A nanobody against a DUF1934 protein from Sharpea

The site on this DUF1934 domain-containing protein from Sharpea poses a problem of mixed chemistry. Its strands carry greasy and aromatic side chains, interspersed with glutamates and bordered by loops rich in polar groups. A binder has to cover the oily surface without leaving those polar groups stripped of both water and partners.

The target sequence: MNKKYIYKSVINHGSFKESVSYEEKGKYHYDQGNHVVKFVSNGEKFEISYNDHHVSLKHGQSNLFLSTFEEIENDYVTQYGVMHLTTRVLKLESAENKLSLIYELVVQGEVVSTVYIMLRGQELSDEA

The starting nanobody (VHH): QVQLQESGGGLVQAGGSLRLSCAASGSTSGILGTGWYRQAPGKQRELLASITFTGRTDYADSVKDRFTISRDNAKNTVYLQINSLKPEDTAVYYCNSAVLRLFRPPRDYWGQGTQVTVSS

Predicted structure:
């Protein structure tokens, strides 16, 4: 139910990398074949739902879906037009206390970014 | 983080030409599009031309026949060629780049601007 989560995300834009790391108390449940993890960091809600083939990443008001079976197109609106970004899963490892995910964001066959996500949960312990 | 530096402005006679440059540094591979704008005193900033990550260009009708946007990826620089200049083109010219953010709208980065003055 309640666990301590370490969440890391690295976004690789070629020669530049952007990373975040959060350590937060969160909640776990299993729902309709998915591991579901919820936590809050810096006032923003995260909900991560995953199994061996699919990942739903919710962050605030936004949601991203990923599948090992197919690339999924997501429209990304900019002031210069709509970019048709697709997600392409390169690696997905899932377990109750672990999500390891690598995916690409692609436009017209060109990789814009590679994203690395690691989520690890551990039981809360009584520490002195 | 992206930093943008405009250059190439100056004083030019009507009918002349200038090439403006917008040099980008920092995390430039995340740039999804770059636009050139101008703002004359007492006027609103207006978009003149844009170029996307895929190379698609768009132009405001007012400048379509005279301005050309282009990009040199090796130099991380977007150019605006401005031809057949008129006194009405006198303004500060700015570049803007839209950078990808996961789960959020793009982040805008603006340059400091370069002055273009067209004498009659």
């Amino acid at each position: 139910m309640n666990k301590k989560y370490i969440y890391k995300s690295v976004i690789n834009h070629g020669s530049f990398k952007e990373s975040v790391s959060y350590e937060e108390k969160g909640k776990y449940h299993y729902d309709q074949g998915n591991h579901v993890v919820k936590f809050v960091s810096n006032g923003e809600k995260f909900e991560i739902s995953y199994n061996d083939h699919h990942v739903s990443l919710k962050h605030g008001q936004s949601n991203l879906f990923l599948s090992t079976f197919e690339e999924i197109e997501n429209d990304y609106v900019t002031q210069y037009g709509v970019m048709h970004l697709t997600t392409r899963v390169l690696k997905l490892e899932s377990a109750e206390n672990k999500l390891s995910l690598i995916y690409e964001l692609v436009v017209q066959g060109e990789v814009v970014s590679t994203v690395y996500i690691m989520l690890r949960g551990q039981e809360l312990s009584d520490e002195a | 983080q992206v930093q943008l530096q405009e250059s190439g402005g100056g004083l030019v006679q009507a009918g002349g030409s200038l090439r403006l440059s917008c040099a980008a540094s920092g995390s430039t591979s995340g740039i999804l599009g770059t636009g050139w704008y101008r703002q004359a005193p007492g006027k609103q900033r207006e978009l003149l031309a844009s170029i996307t990550f895929t190379g698609r260009t768009d132009y405001a009708d007012s400048v379509k026949d005279r301005f050309t946007i282009s990009r040199d990826n090796a130099k991380n620089t977007v150019y605006l060629q401005i031809n057949s200049l008129k006194p009405e083109d006198t303004a500060v010219y700015y570049c803007n780049s839209a950078v990808l953010r996961l789960f959020r709208p793009p982040r805008d980065y603006w340059g400091q601007g370069t002055q273009v003055t067209v004498s009659s």

Every structure and every shift in binding here comes from computation, not experiment. Residues are numbered sequentially along each chain, not by an antibody scheme.

At the outset, the binder's CDR3 lies against the target's strands, CDR1 reaches target His13 and Phe16, and several binder residues surround target Tyr80. Each candidate mutates the working design, meaning the best one so far, and is compared with it.

1. With Asn96→Phe/Phe103→Tyr, both in CDR3, predicted binding comes out weaker. Asn96 hydrogen-bonds to target Gln79 and Tyr80, whereas phenylalanine, with no polar side-chain atoms, finds no lasting contact. Tyr103 stays against target His59 and Ser62 but leaves Leu57, and its backbone bond moves from Ser62 to Tyr76. The whole binder also sits differently, so neither mutation can be singled out.

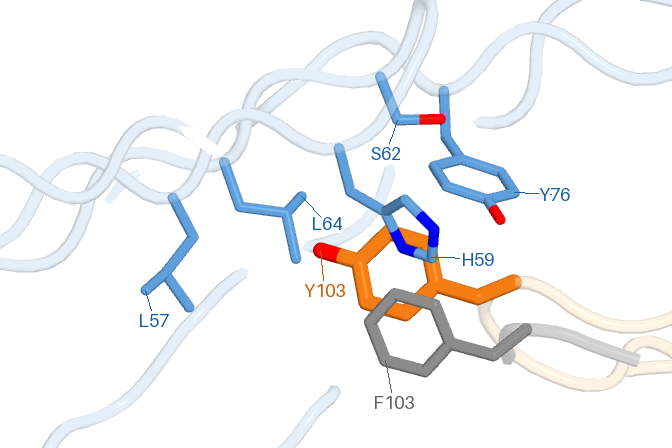
Phe103→Tyr near target Leu57, His59, Ser62 and Tyr76, with the old binder laid onto the new pose, the old side chain gray, the new one orange and target residues blue. Throughout, dashed lines are the polar contacts of just the one model drawn; the text counts only contacts that most of the models share.

2. Phe103→Leu matches the working design in the prediction. Leucine touches the same target residues, Leu57, His59 and Ser62, while its backbone bond switches from Ser62 to His59. A sizeable aliphatic group can apparently stand in for the ring here. With no gain, Phe103 stays.

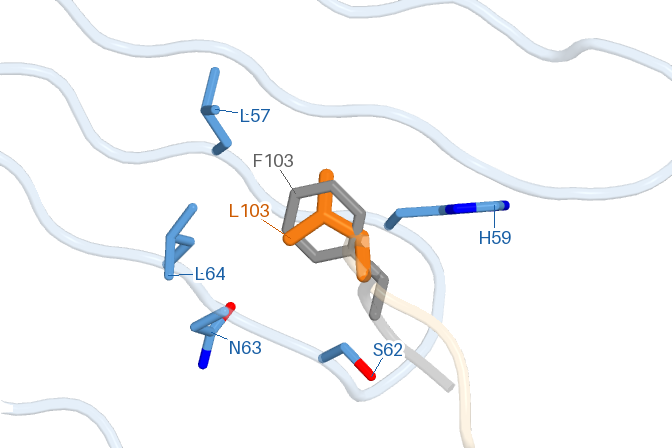
Phe103→Leu beside target Leu57, His59 and Ser62.

3. The Thr34→Glu/Ala98→His variant's predicted affinity sinks far below the working design's. Thr34 in CDR1 originally grazes target Tyr80, and Ala98 in CDR3 rests against it. The variant cannot be placed reliably, so its contacts are unknown. A charge and a bulky ring may be too much for the space around that tyrosine.

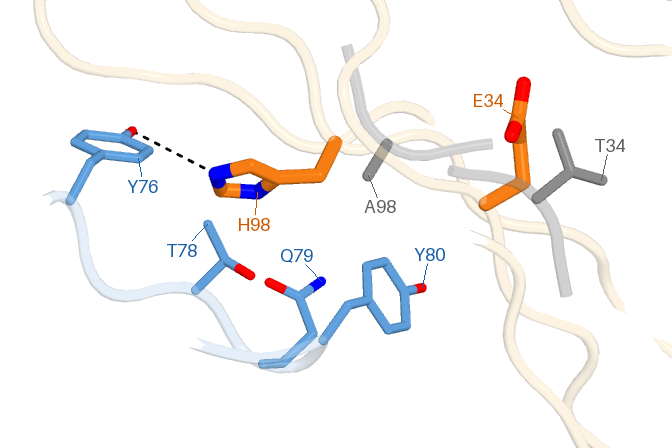
Thr34→Glu/Ala98→His with target Tyr76, Thr78, Gln79 and Tyr80.

4. For this binder, Leu32→Gln/Val99→Ser is predicted to hinder binding severely. Leu32 in CDR1 covers target Tyr76, Thr78 and Met83, while Val99 in CDR3 just brushes Tyr76. No trustworthy binding arrangement emerges afterward. Both mutations turn greasy side chains polar, plausibly giving up the benefit of burying them.

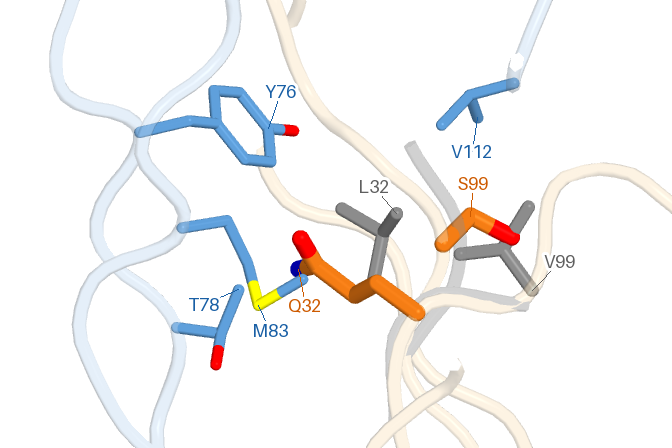
Leu32→Gln/Val99→Ser, laid onto the earlier design's pose, near target Tyr76, Thr78 and Met83.

5. The binder with Arg56→Asn is computed to be comparable to the working design. Arg56 in CDR2 hydrogen-bonds to the backbone of target Tyr80, and the shorter asparagine makes no persistent contact. That bond seems dispensable, perhaps because water can replace it. Arg56 is retained.

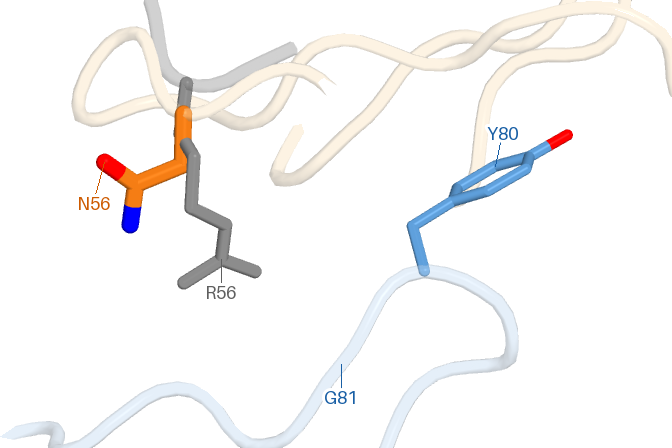
Arg56→Asn beside target Tyr80 and Gly81.

6. With Leu32→Ala/Asn96→Lys, modelled binding comes out far weaker. The variant has no dependable placement on the target. Alanine is probably too short to cover target Tyr76, Thr78 and Met83 as leucine does, and lysine puts a long, charged chain where a compact amide bonds to target Gln79 and Tyr80. Either could be responsible.

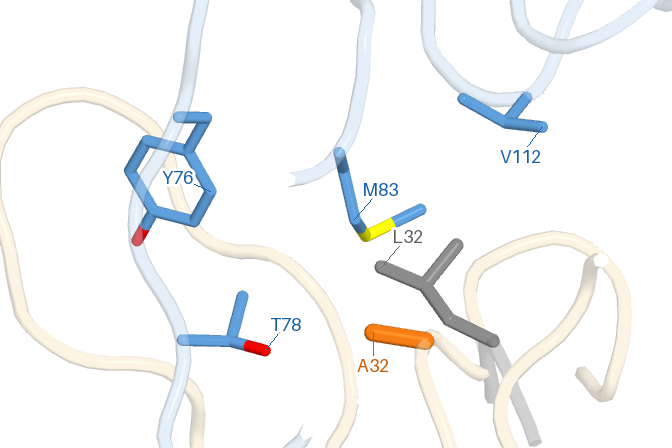
Leu32→Ala near target Tyr76, Thr78 and Met83.

7. Gly35→Pro/Phe103→Val badly underperforms the working design in the calculation. Gly35 in CDR1 makes a backbone hydrogen bond to target Tyr80, and Phe103 lies against target Leu57, His59 and Ser62. Where the variant would sit is unresolved. Proline lacks a backbone NH and restricts the chain, while valine has less reach than the tolerated leucine, so both are suspects.

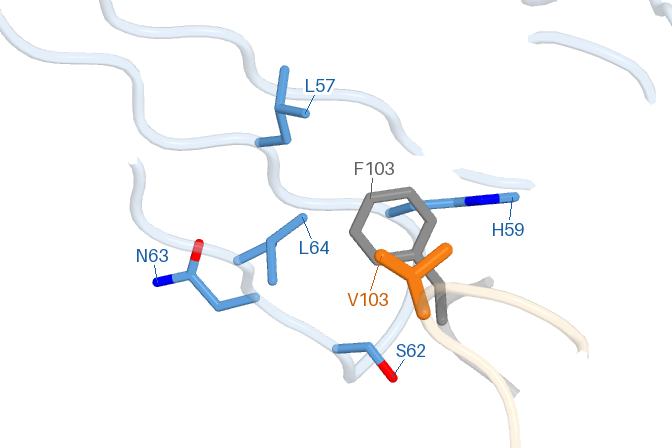
Phe103→Val, laid onto the earlier design's pose, near target Leu57, His59 and Ser62.

8. The predicted affinity of the CDR1 variant Ser27→Gly/Ser29→Arg rises above the working design's. Position 27 trades its contact with target Phe16 for a light touch on Ser15. Arg29 stays against target His13 but loses serine's hydrogen bond to that backbone. Meanwhile, binder Val2 reaches Phe16, and binder Val99 reaches both His13 and Phe16. The gain may come from this added hydrophobic contact. Both mutations enter the working design.

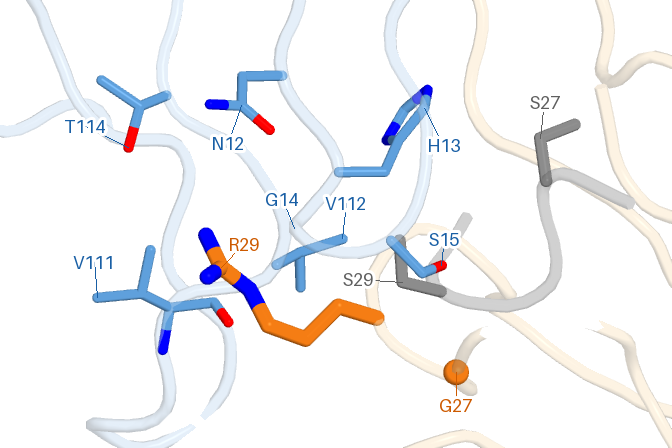
Ser27→Gly/Ser29→Arg beside target His13, Ser15 and Val112.

9. Gly30→Leu/Leu100→Ile is expected to hinder binding greatly. Leu30 in CDR1 meets target His13 and Phe16, but glycine's backbone bond to target Val112 disappears, as does binder Val2's contact with Phe16. In CDR3, Leu100 has been touching target Ile11, Tyr76, Leu85 and Leu105, and isoleucine keeps only Leu105. Branching nearer the backbone may fit this hydrophobic cluster poorly, though the two effects cannot be separated.

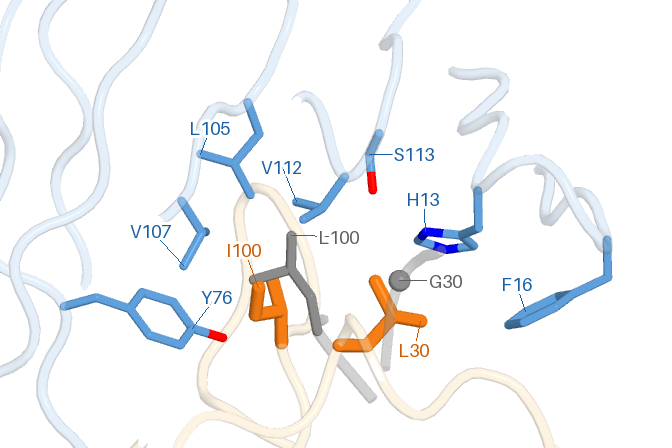
Gly30→Leu/Leu100→Ile with target His13, Phe16, Tyr76, Leu105 and Val112.

10. The binder with Leu100→Phe is predicted to bind more strongly than the working design. The ring meets the same target residues, Ile11, Tyr76, Leu85 and Leu105, and probably fills the space among them more completely. Its neighbors shift too: binder Leu102 exchanges target Ile11 and Val115 for Ile117, and binder Phe103 gains target Tyr7 and Phe46. Phe100 is carried forward.

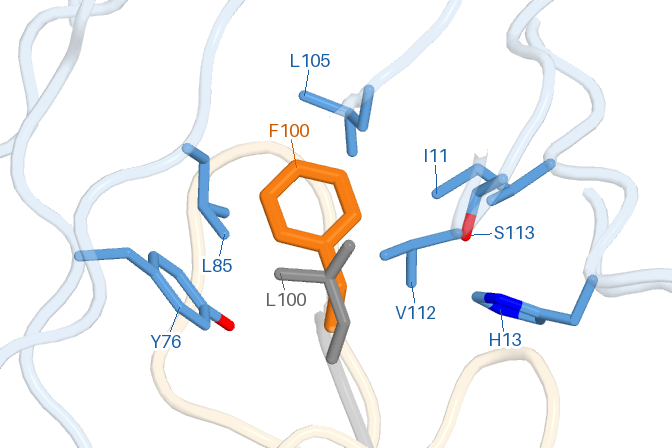
Leu100→Phe among target Ile11, Tyr76, Leu85 and Leu105.

11. With Arg104→Lys in CDR3, predicted binding comes out about equal. Arginine forms a salt bridge with target Glu44 and a hydrogen bond with Tyr22. Lysine loses both, keeping only the backbone bond to target Tyr76. Such polar pairings may barely repay the cost of shedding water. Arg104 stays.

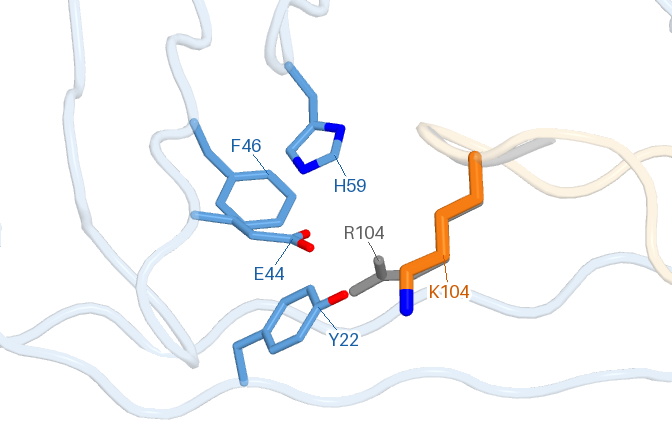
Arg104→Lys near target Tyr22 and Glu44.

12. Gly33→Ala/Arg104→Lys roughly ties with the working design in the model. Lysine again gives up target Glu44 and Tyr22. In CDR1, alanine's methyl turns a glancing contact with target Tyr80 into a firmer one, while binder Gly35 loses its backbone bond to that residue, possibly an even trade. Neither mutation is adopted from this candidate.

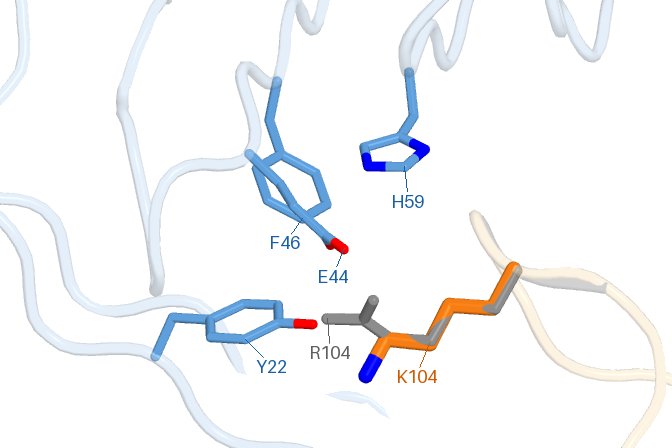
Arg104→Lys with target Tyr22, Glu44, Phe46 and His59.

13. The Gly27→Ser/Gly33→Ala variant's computed affinity climbs above the working design's. The restored Ser27 makes a backbone hydrogen bond to target Ser15, replacing one from binder Gly26. Ala33 again settles against target Tyr80 as Gly35's bond is lost, and binder Leu32 shifts from target Met83 to Leu85. Replacing two glycines may steady CDR1. Since Ala33 brought no gain alongside Lys104, the credit belongs to the pair for now, and both are kept.

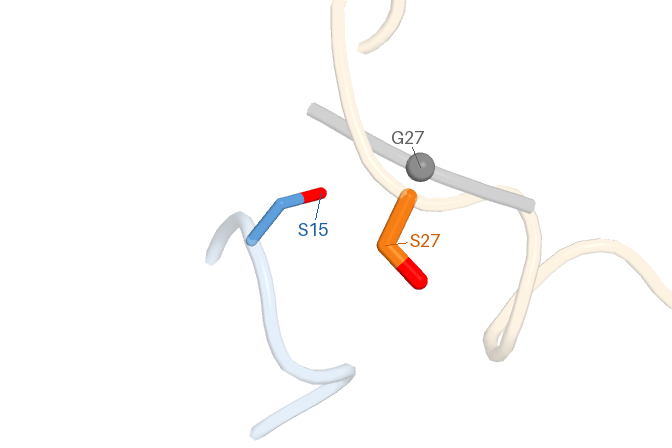
Gly27→Ser beside target Ser15.

14. Leu32→Ile/Pro106→Asn is predicted to hurt binding sharply. Ile32 keeps target Tyr76 but exchanges Leu85 for Thr78 and Met83. Pro106 in CDR3 sits snugly against target Tyr76 and Thr78, whereas asparagine only skims Tyr76 and Val77. Binder Ser27 also loses its bond to target Ser15. Losing proline's rigid, nonpolar ring is a plausible cause, but isoleucine's shape may contribute.

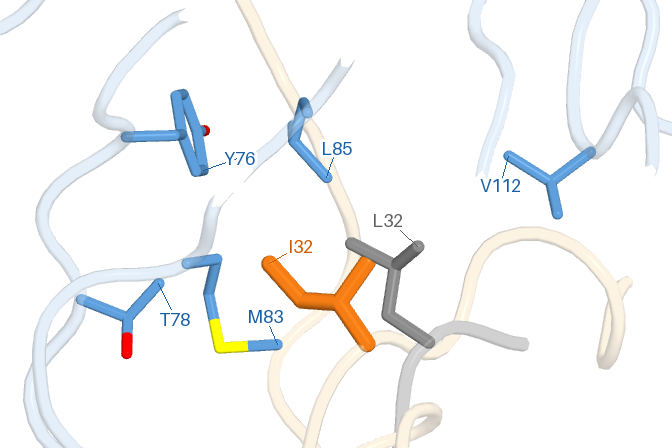
Leu32→Ile near target Tyr76, Thr78, Met83 and Leu85.

15. The binder with Phe103→Ser is far weaker than the working design in the prediction. By now the ring touches target Tyr7, Phe46, Ile48, Leu57, Lys58 and His59. Serine retains only His59, including the backbone bond, and some CDR1 contacts slip as well. Together with leucine's earlier tolerance, this suggests that hydrophobic bulk is what matters here.

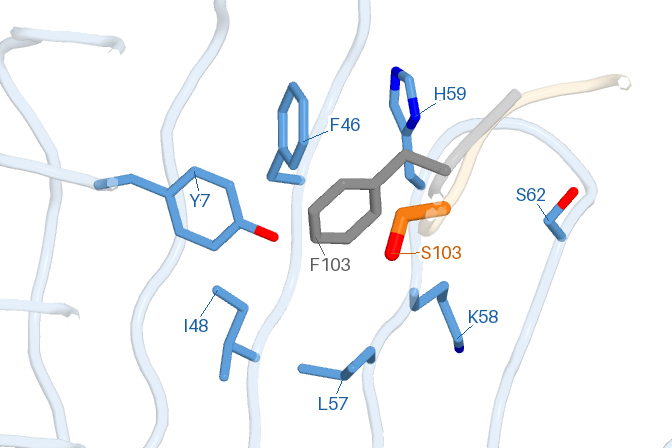
Phe103→Ser among target Tyr7, Phe46, Ile48, Leu57 and His59.

16. With Ala98→Leu/Arg107→Asn, both in CDR3, modelled binding comes out much weaker. Leucine extends alanine's contact with target Tyr80 to Thr78 and Gln79, but binder Asn96 loses its bond to Gln79 and binder Arg104 its backbone bond to target Tyr76. At position 107, a salt bridge to target Glu18 becomes a neutral hydrogen bond. Crowding, lost charge or both could explain the drop.

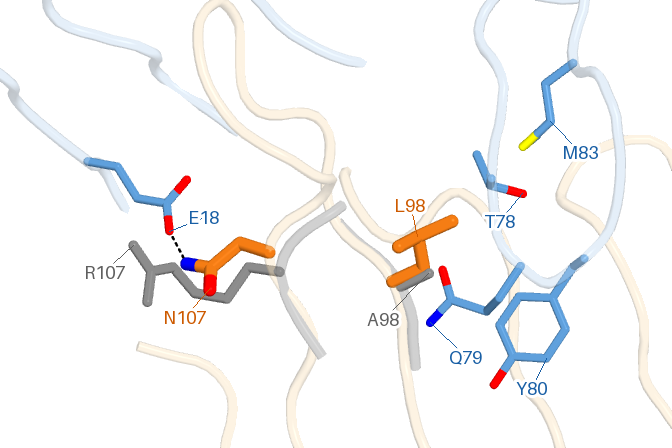
Ala98→Leu/Arg107→Asn with target Glu18, Thr78, Gln79 and Tyr80.

17. Gly26→Ser/Phe53→His keeps pace with the working design in predicted binding. Position 26 in CDR1 remains marginal, brushing target Ser15 and now Phe16. In CDR2, Phe53 touches target Val107, Glu110 and Val112, while histidine keeps only Val112. The lost contacts appear to be worth little, and the working design is unchanged.

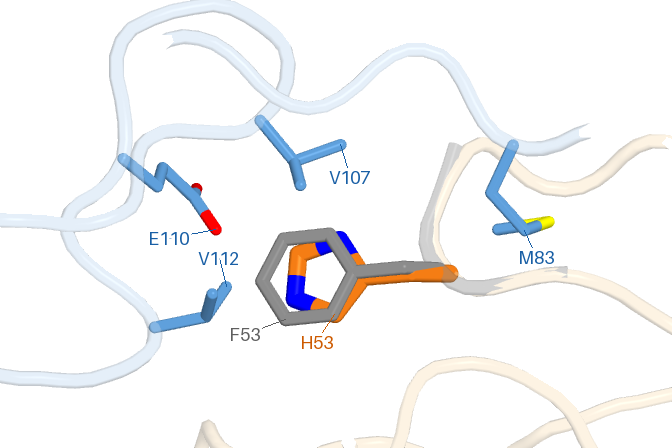
Phe53→His near target Val107, Glu110 and Val112.

The best design overall is candidate 13, which differs from the start by Ser29→Arg/Gly33→Ala/Leu100→Phe. It is predicted to bind far better than the starting nanobody, with a confidently modelled interface.

Its sequence: QVQLQESGGGLVQAGGSLRLSCAASGSTRGILATGWYRQAPGKQRELLASITFTGRTDYADSVKDRFTISRDNAKNTVYLQINSLKPEDTAVYYCNSAVFRLFRPPRDYWGQGTQVTVSS

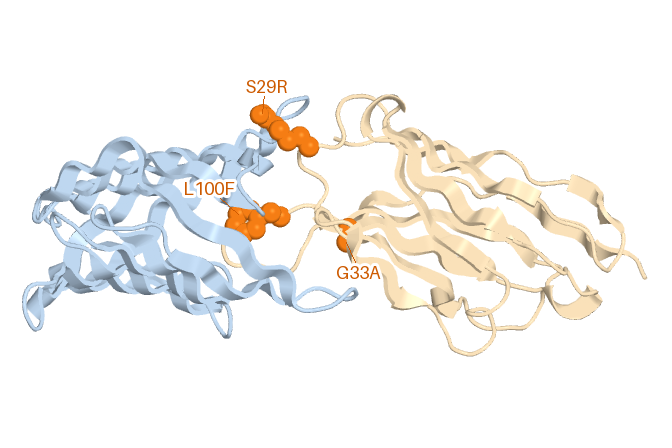
The final complex, with the target pale blue, the binder pale orange and the side chains that differ from the start as orange spheres.

What the predictions favor against this target is, above all, well-fitted hydrophobic bulk in CDR3. Binder position 100 prefers phenylalanine to leucine among target Ile11, Tyr76, Leu85 and Leu105. Position 103 needs a large nonpolar side chain toward target Leu57 and its neighbors, with phenylalanine or, in the starting context, leucine serving. These are the clearest lessons because single mutations support them.

Paired mutations give softer guidance. Around target Tyr80, the predictions favor small residues at binder positions 33, 35 and 98, with Asn96 supplying hydrogen bonds. They also favor keeping binder Leu32 and Pro106 against target Tyr76, Arg107 opposite target Glu18, and a CDR1 with Ser27, Arg29 and Gly30. The side-chain bonds of binder Arg56 and Arg104 look negotiable, as does the ring type at position 53.

Avoid a small polar residue at 103, and be wary of shortening or polarizing Leu32, placing beta-branched residues at 100 or 103, or pushing bulk and charge in around target Tyr80.